Interviewer: The target is hydrogenase maturation protease from Betaproteobacteria, and the sequence shown may be a single domain of it. Target sequence: MSSKVAPLLVFGWGNPGRGDDALGPLLVEQLAGRAQARRLECLTDFQLQVEHALDLVGRERVLFVDAAIGLQTPFAVSTVVPAPVAGFTTHALAPEALLQVYRDLERAEPPPCTLLAIRAQRFELGEAPGEQALTDLALALAWAMEWARLPEEIPA
The binder is a minibinder of 87 residues. Starting design: MKISELRRVLRGLTPRVFALHYQFRGAMAAYAATGDEAYRRRAEELRREIDHLLRIMARLRRELLRKLIARAAARAAGIPPSDDDDQ

Folding the sequences together gives this model.
Amino acid sequence: MSSKVAPLLVFGWGNPGRGDDALGPLLVEQLAGRAQARRLECLTDFQLQVEHALDLVGRERVLFVDAAIGLQTPFAVSTVVPAPVAGFTTHALAPEALLQVYRDLERAEPPPCTLLAIRAQRFELGEAPGEQALTDLALALAWAMEWARLPEEIPA
Amino acid sequence: MKISELRRVLRGLTPRVFALHYQFRGAMAAYAATGDEAYRRRAEELRREIDHLLRIMARLRRELLRKLIARAAARAAGIPPSDDDDQ
């Protein structure tokens, strides 16, 4: 609560070398092109890592962005709550596990966190995202801009 | 290394890995378009470079995790922060 960080954090993850797994980082990249850094910080990585719990400190609210298999809609939005789905590790974490890491390290409740899951189908190594995924990304981006209260005036 | 320094190094390495993955995707696309094995060999070089960098980052993350756990334990026990924690 004493940090001079931007009040909003968007964290998108995925492997841009594996088709639709690029959707998280790609959404974040497009948001970053529209945001003022003092209000919104945008971070990306291949996966959530334990040290990212520290990036949650001092935030008013956080948006996690990921590609998901099995969605029947272009994207889905859910609340993230801490859950001990995995112990401390240097391996990839689910957002719920990351929030539990936050609680363990900071001895405090994390800020409100939302997961934006973007419908994904293709994860082939060496491929770009498919056309459906990019269409779904555009819809998810519009939602994320509203979450961050950004204007939609400038296309990526 | 201090917690802040480890975080900074890891944060600085992440864009390098992204750049390598984008180059990997480009090489695979060129191989798919041309059939030229030089692009496939380039993609394999990039994967090896990615793997090497990820191993370095994993070592740094293990050290960072160890320090974070120690800091959290010290805080829970009321022990004053160390130099590792001051940043």
How does that starting design sit on the target?

Designer: Two helices of the binder do the work. Helix 1 lays Phe18 among the target's Pro16, Pro25, Thr44, Asp45 and Phe46, while its Phe24 meets the target's Leu125 and Gly126. Binder Arg25 hydrogen-bonds to the backbone of target Pro16, and binder Arg7 and Arg11 both form salt bridges with target Asp55. On helix 2, binder Arg61 pairs with target Asp45 and Glu51, and binder Arg75 pairs with target Glu106. So the site mixes a greasy patch with several acidic residues. All of this is modelled: the structures and the verdicts on binding come from computation, and nothing here has been measured at the bench.

Interviewer: Start with Arg61 on helix 2, the one pairing with two acids. Does R61L do anything to binding at all?

Designer: Yes, it is predicted to weaken it, and by a wide margin. The arginine bridges target Asp45 and Glu51 and also rests on target Gln49. With leucine there, the model no longer settles on a trustworthy pose, so no new contacts can be read. The likely reason is charge: leucine has none to offer two acidic partners. The starting design remains the best design so far.

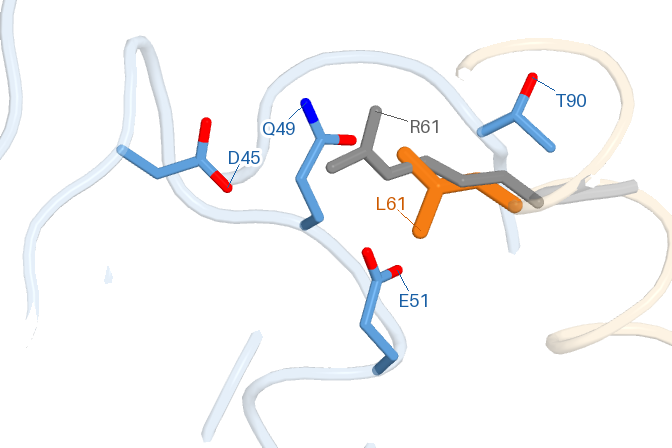
Close-up of R61L laid onto the earlier design's pose, with the old side chain gray, the new one orange, and target Asp45, Gln49, Glu51 and Thr90 in blue. These views use one predicted model apiece and draw its polar contacts as dashes; the text goes by what most predictions agree on, which may be fewer bonds.

Interviewer: Now Thr14 on helix 1, which sits against target Asp45. What is the expected affinity change for the T14S variant?

Designer: None to speak of, by the prediction. Threonine lies against target Asp45, and serine keeps only a light touch there and on neighbouring Thr44. The two side chains are both small and carry the same hydroxyl, which probably explains why so little changes. The swap is not carried forward.

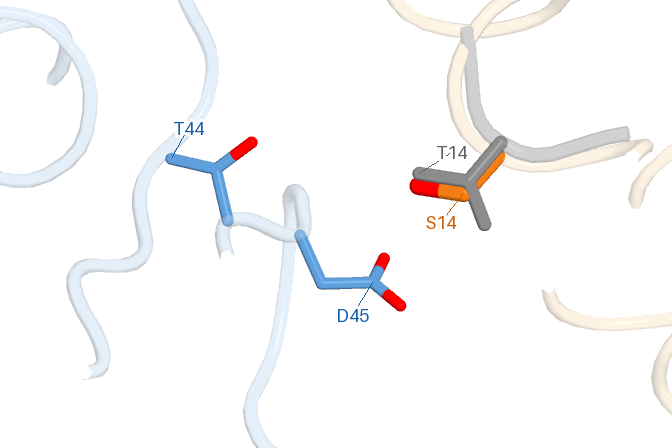
Close-up of T14S, with the old side chain gray, the new one orange, and target Thr44 and Asp45 in blue.

Interviewer: Back to position 61, with a different side chain. Does R61H reduce the binder's affinity for the target?

Designer: Yes, it is predicted to reduce it, plainly. Histidine still lies on target Gln49 and hydrogen-bonds to target Glu51, but both salt bridges are gone, including the only link this residue had to target Asp45. Binder Leu68 picks up a contact with Glu51, which doesn't make up the difference. Histidine is mostly uncharged at neutral pH, so it is probably a poor stand-in for arginine between two acids. The starting design stays in place.

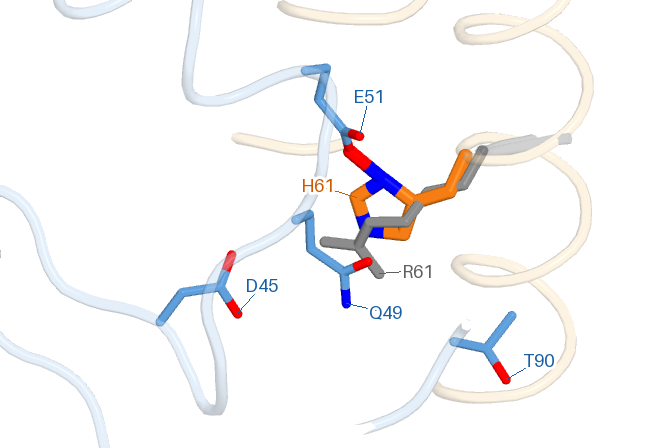
Close-up of R61H, with the old side chain gray, the new one orange, and target Asp45, Gln49, Glu51 and Thr90 in blue.

Interviewer: Met28 is further along helix 1, resting on target Gly126. True or false: with M28G, the binder no longer binds the target as well as the best design so far.

Designer: True, it is predicted to bind less well. Glycine has no side chain, so the methionine's contact with target Gly126 disappears. Nearby, binder Arg25 also lets go of target Ala128. The simplest inference is that the loss of a large nonpolar side chain leaves this end of the helix with less to hold on to. The swap is dropped.

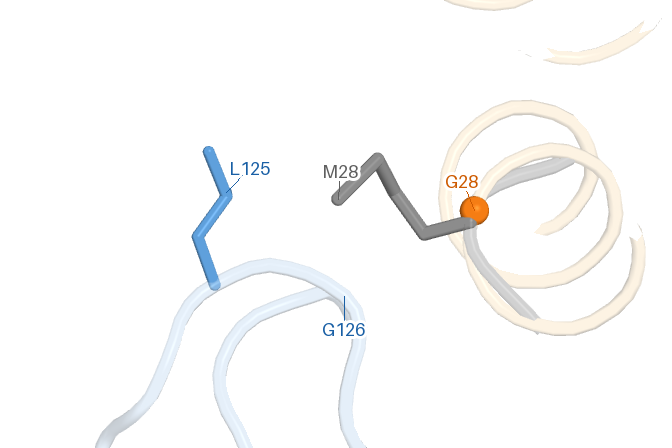
Close-up of M28G, with the old side chain gray, the new one orange, and target Leu125 and Gly126 in blue.

Interviewer: Leu64 is on helix 2, against target Glu51. Kindly let me know what you would expect L64F to do to the strength of binding, if anything.

Designer: Probably weaken it, according to the prediction. On paper the contacts look richer, since phenylalanine keeps target Glu51 and adds target Leu54. The contacts alone therefore don't account for the result. One possibility is size: the ring is bulkier than leucine and may not fit comfortably. The best design so far is still the starting one.

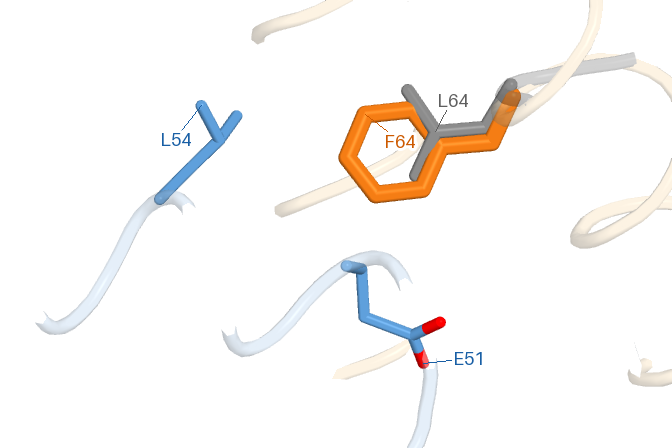
Close-up of L64F, with the old side chain gray, the new one orange, and target Glu51 and Leu54 in blue.

Interviewer: Next is Arg11 on helix 1, with its salt bridge to target Asp55. Does R11M strengthen the binding of the binder to the target?

Designer: No, binding is predicted to stay about the same. That is surprising, because arginine pairs with target Asp55 and lies against target Leu43, while methionine holds no lasting contact with the target. The contacts don't explain why the loss costs nothing. Binder Arg7 also pairs with Asp55 in the starting design, so that acid may still be satisfied. The swap is left out.

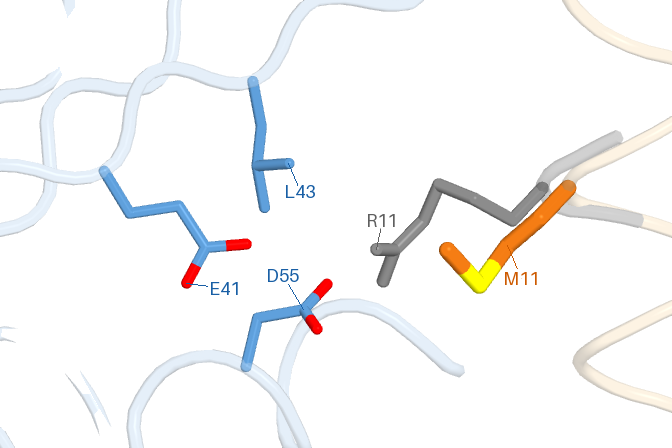
Close-up of R11M, with the old side chain gray, the new one orange, and target Glu41, Leu43 and Asp55 in blue.

Interviewer: Tyr22 on helix 1 rests on target Pro16. Does Y22G do anything to binding at all?

Designer: Yes, the prediction is that it weakens it. Tyrosine's contact with target Pro16 vanishes, as glycine has no side chain to replace it, and binder Arg25 loses its contact with target Glu127 as well. The missing bulk beside the proline is the likely cause. The starting design is still the one to build on.

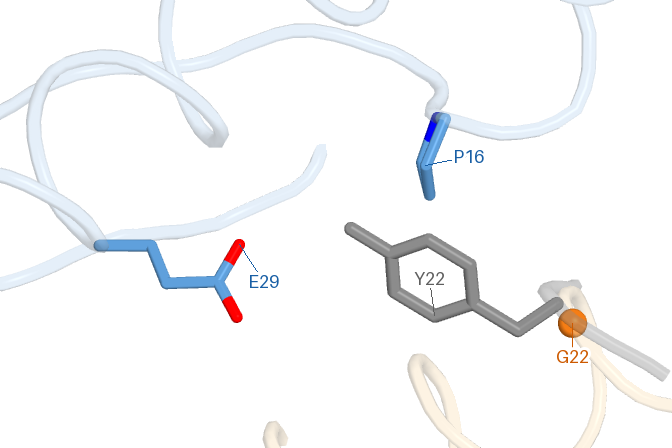
Close-up of Y22G, with the old side chain gray, the new one orange, and target Pro16 and Glu29 in blue.

Interviewer: One residue back is His21, which hydrogen-bonds to target Asn15. What is the expected affinity change for the H21F variant?

Designer: An increase, by the prediction. Histidine's hydrogen bond to target Asn15 goes, and so does its contact with target Phe46, yet phenylalanine still lies against Asn15 and Pro16. A nonpolar ring probably suits a spot beside a proline better than a polar one does, enough to outweigh the lost hydrogen bond. This swap is kept, so the best design so far now carries Phe21.

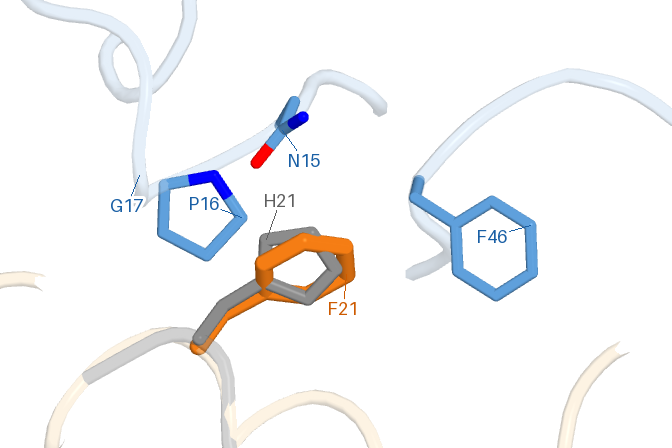
Close-up of H21F, with the old side chain gray, the new one orange, and target Asn15, Pro16, Gly17 and Phe46 in blue.

Interviewer: With Phe21 in place, look at the binder's own Leu54 on helix 2, which touches target Phe46. Does L54K reduce the binder's affinity for the target?

Designer: No, it is predicted to leave it as is. Leucine's contact with target Phe46 is lost and lysine finds nothing steady in exchange. A nonpolar contact given up for a charge would usually be expected to cost something, so the contacts don't explain the result. Perhaps that touch contributes little. The swap is not adopted.

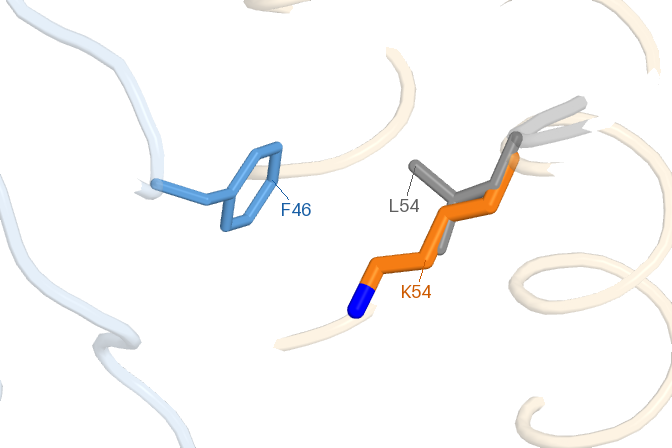
Close-up of L54K, with the old side chain gray, the new one orange, and target Phe46 in blue.

Interviewer: Arg25 on helix 1 reaches the backbone of target Pro16. True or false: with R25K, the binder no longer binds the target as well as the best design so far.

Designer: True, the model expects it to bind less well. Arginine's hydrogen bond to the Pro16 backbone is gone, along with its contacts to target Glu127 and Ala128; lysine only lies against target Gly126. Binder Phe21 also loses Pro16, and binder Met28 loses Gly126. Lysine keeps the positive charge, so charge alone is evidently not enough here, and arginine's larger, hydrogen-bonding head group probably matters. The Phe21 design stands.

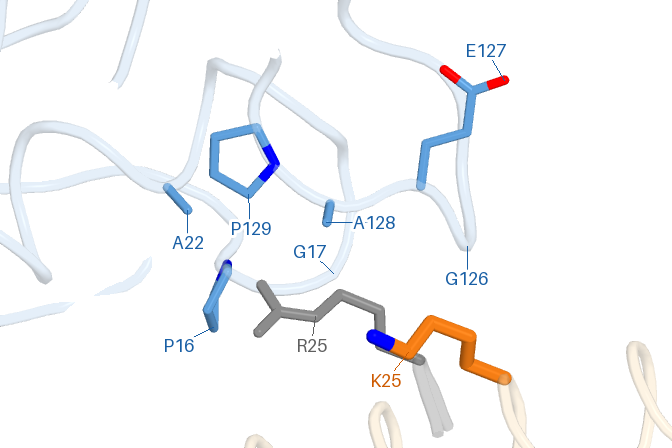
Close-up of R25K, with the old side chain gray, the new one orange, and target Pro16, Gly17, Ala22, Gly126, Glu127, Ala128 and Pro129 in blue.

Interviewer: Leu65 on helix 2 lies against target Val50 and Phe88. Kindly let me know what you would expect L65H to do to the strength of binding, if anything.

Designer: Probably strengthen it, the prediction says. Histidine gives up target Phe88 but stays on target Val50 and gains a hydrogen bond to target Glu51. Binder Arg25 also picks up target Gly17. A polar side chain that can hydrogen-bond to an acid is the likely benefit. The swap is carried forward, so the best design so far has both Phe21 and His65.

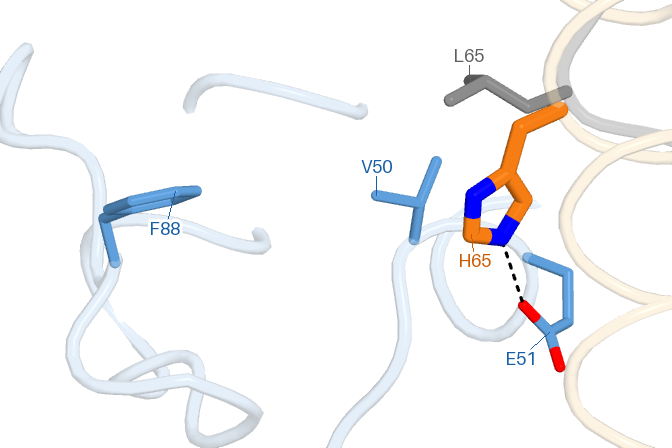
Close-up of L65H, with the old side chain gray, the new one orange, and target Val50, Glu51 and Phe88 in blue.

Interviewer: Position 25 again, this time with an aromatic side chain. Does R25Y strengthen the binding of the binder to the target?

Designer: No, binding is predicted to get much weaker. Tyrosine still lies along target Gly126, Glu127 and Ala128, and it hydrogen-bonds to the backbone of Ala128. What it lacks is arginine's hydrogen bond to the Pro16 backbone and the contact with Gly17. Binder Phe21 and Phe24 each lose a glycine contact too. Tyrosine has no positive charge, which probably hurts beside an acid such as Glu127. Arg25 stays.

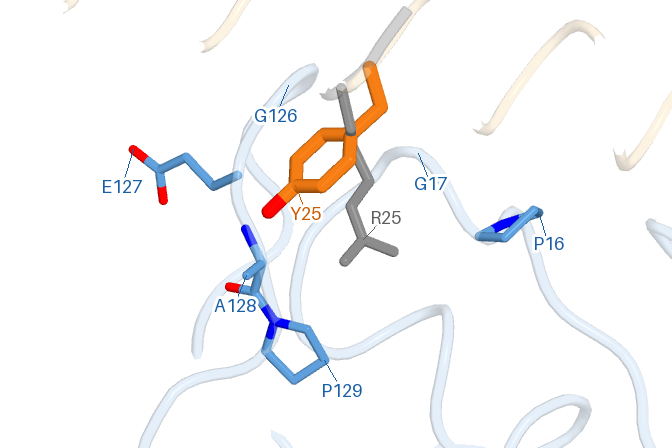
Close-up of R25Y, with the old side chain gray, the new one orange, and target Pro16, Gly17, Gly126, Glu127, Ala128 and Pro129 in blue.

Interviewer: Thr14 comes round again. Does T14V do anything to binding at all?

Designer: Yes, it is predicted to strengthen it. The listed contact is identical before and after, with the side chain resting on target Asp45, so the contacts don't show where the gain comes from. Valine is about the size of threonine but lacks the hydroxyl, so a less polar surface may be what helps. The swap is kept, and the best design so far now has Val14, Phe21 and His65.

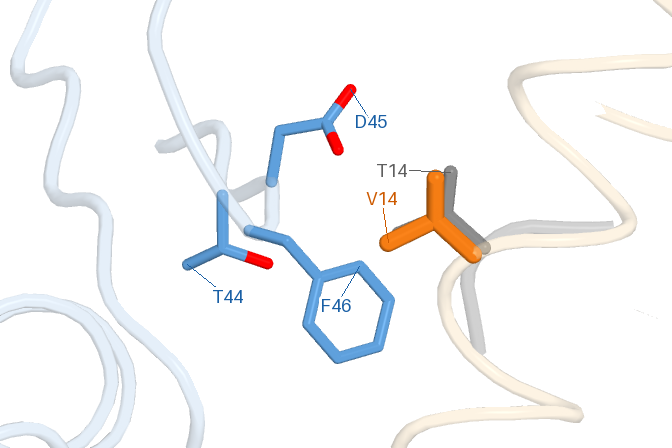
Close-up of T14V, with the old side chain gray, the new one orange, and target Thr44, Asp45 and Phe46 in blue.

Interviewer: Ala38 is at the other end of helix 2 from most of the contacts. What is the expected affinity change for the A38V variant?

Designer: None to speak of, as far as the model can tell. Neither alanine nor valine makes a steady contact with the target, so a slightly larger nonpolar side chain here has nothing to act on directly. The swap is not taken up.

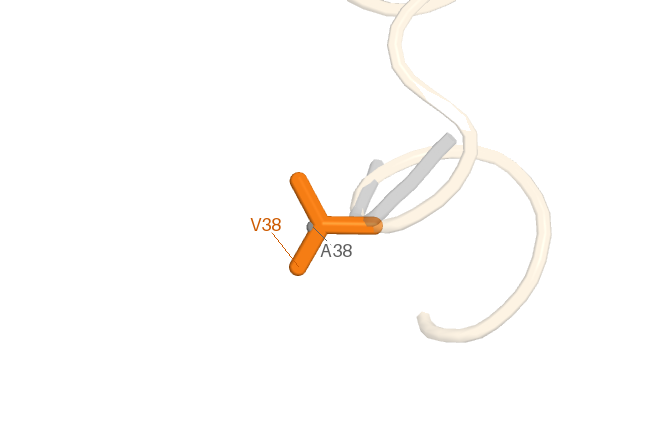
Close-up of A38V, with the old side chain gray and the new one orange, and no target residue close enough to be drawn.

Interviewer: Tyr22 is also revisited, with methionine. Does Y22M reduce the binder's affinity for the target?

Designer: No, the prediction leaves it as is. Methionine keeps the contact with target Pro16. Around it, binder Phe21 gains target Leu125 while binder Arg25 loses target Gly17. Either side chain offers sizeable nonpolar surface to the proline, which is probably what this position needs. Tyr22 remains in the best design so far.

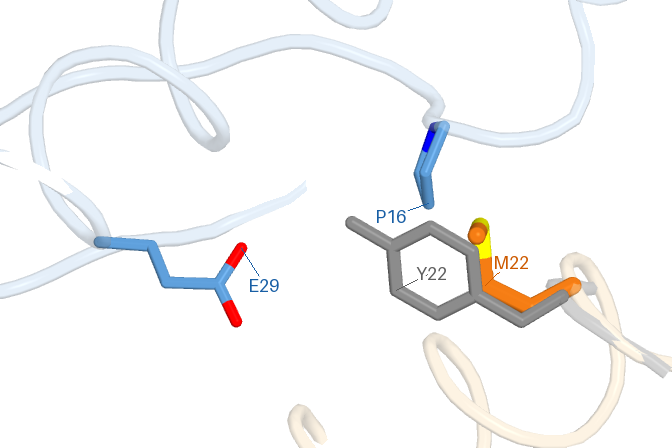
Close-up of Y22M, with the old side chain gray, the new one orange, and target Pro16 and Glu29 in blue.

Interviewer: And Arg61 once more. True or false: with R61N, the binder no longer binds the target as well as the best design so far.

Designer: True, it is predicted to bind less well. Asparagine keeps target Gln49 but loses the salt bridges to target Asp45 and Glu51, and binder His65 drops its hydrogen bond to Glu51. Binder Arg7 does form a new salt bridge with Glu51, and Phe21 and Met57 gain contacts, yet the balance is still negative. Asparagine is polar but uncharged, which probably falls short here. Arg61 is retained.

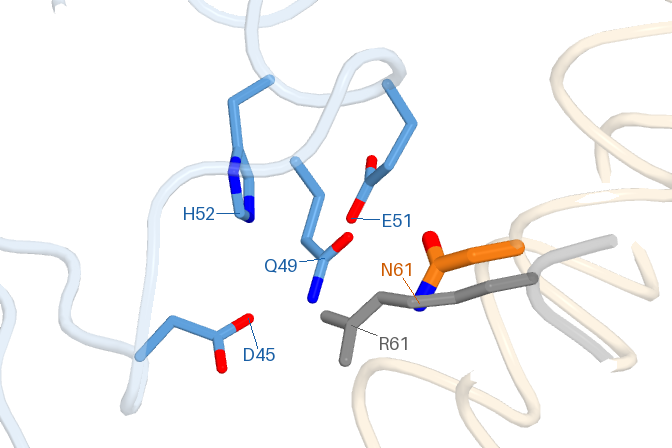
Close-up of R61N, with the old side chain gray, the new one orange, and target Asp45, Gln49, Glu51 and His52 in blue.

Interviewer: Phe24 on helix 1 meets target Leu125 and Gly126. Kindly let me know what you would expect F24K to do to the strength of binding, if anything.

Designer: Probably weaken it, and the predicted drop is large. Lysine makes no steady contact with the target. The damage spreads, too: binder Arg25 loses its hydrogen bond to the Pro16 backbone and its contact with Gly17, and binder Phe21 loses Asn15. A charged side chain is probably a poor replacement for a nonpolar ring against a leucine. Phe24 stays.

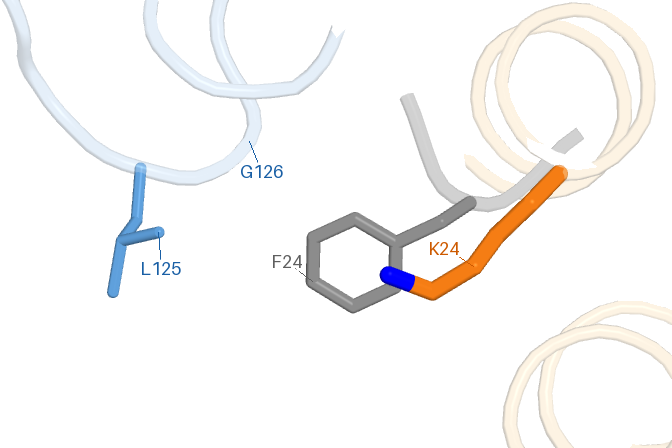
Close-up of F24K, with the old side chain gray, the new one orange, and target Leu125 and Gly126 in blue.

Interviewer: Leu64 gets a smaller side chain. Does L64V strengthen the binding of the binder to the target?

Designer: No, binding is predicted to stay about the same. Valine rests on target Glu51 just as leucine does. Both are compact and nonpolar, so the exchange probably alters little. Leu64 is kept.

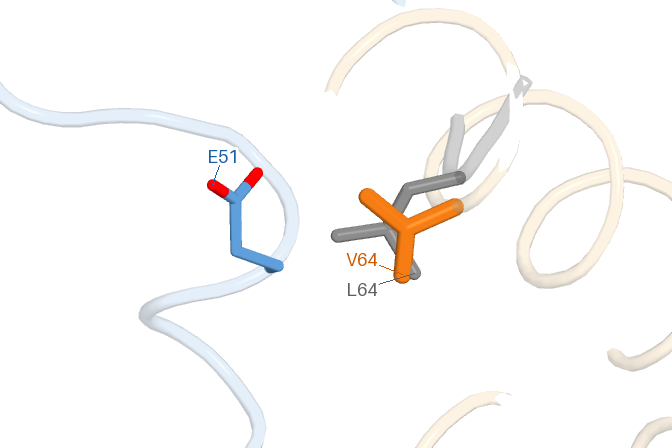
Close-up of L64V, with the old side chain gray, the new one orange, and target Glu51 in blue.

Interviewer: So which design comes out on top overall?

Designer: The one carrying T14V+H21F+L65H, which is predicted to bind far better than the starting design. Its modelled interface is confident. Final design: MKISELRRVLRGLVPRVFALFYQFRGAMAAYAATGDEAYRRRAEELRREIDHLLRIMARLRRELHRKLIARAAARAAGIPPSDDDDQ

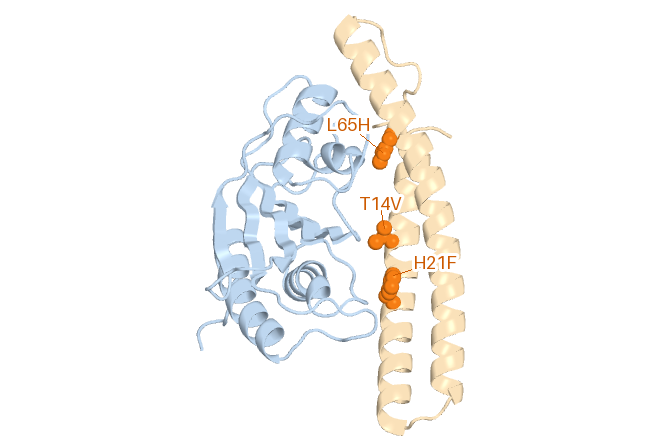
The whole final complex, with the target pale blue, the binder pale orange, and the side chains that differ from the start shown as orange spheres.

Interviewer: What does this target want from a binder?

Designer: The predictions favor arginine at two places above all. At position 61 it pairs with target Asp45 and Glu51, and leucine, histidine and asparagine all do worse. At position 25 it holds the Pro16 backbone, and neither lysine nor tyrosine replaces it. Arginine isn't sacred everywhere, though: Arg11 can become methionine at no predicted cost, despite its salt bridge.

Along helix 1, the predictions favor nonpolar bulk. Phenylalanine suits position 21, and position 24 should keep its ring rather than take a lysine. Position 22 accepts tyrosine or methionine but not glycine, and glycine also does poorly at 28. Valine is favored at 14, where serine merely matches threonine.

On helix 2, histidine at 65 is favored, plausibly through target Glu51. Position 64 tolerates leucine or valine, while phenylalanine is predicted to hurt. Phe18 touches more target residues than most, but no swap tests it, so its importance is only an inference. The things to avoid, then, are losing the positive charge at 61, replacing the arginine at 25, and stripping side chains from the face of helix 1 that meets the target.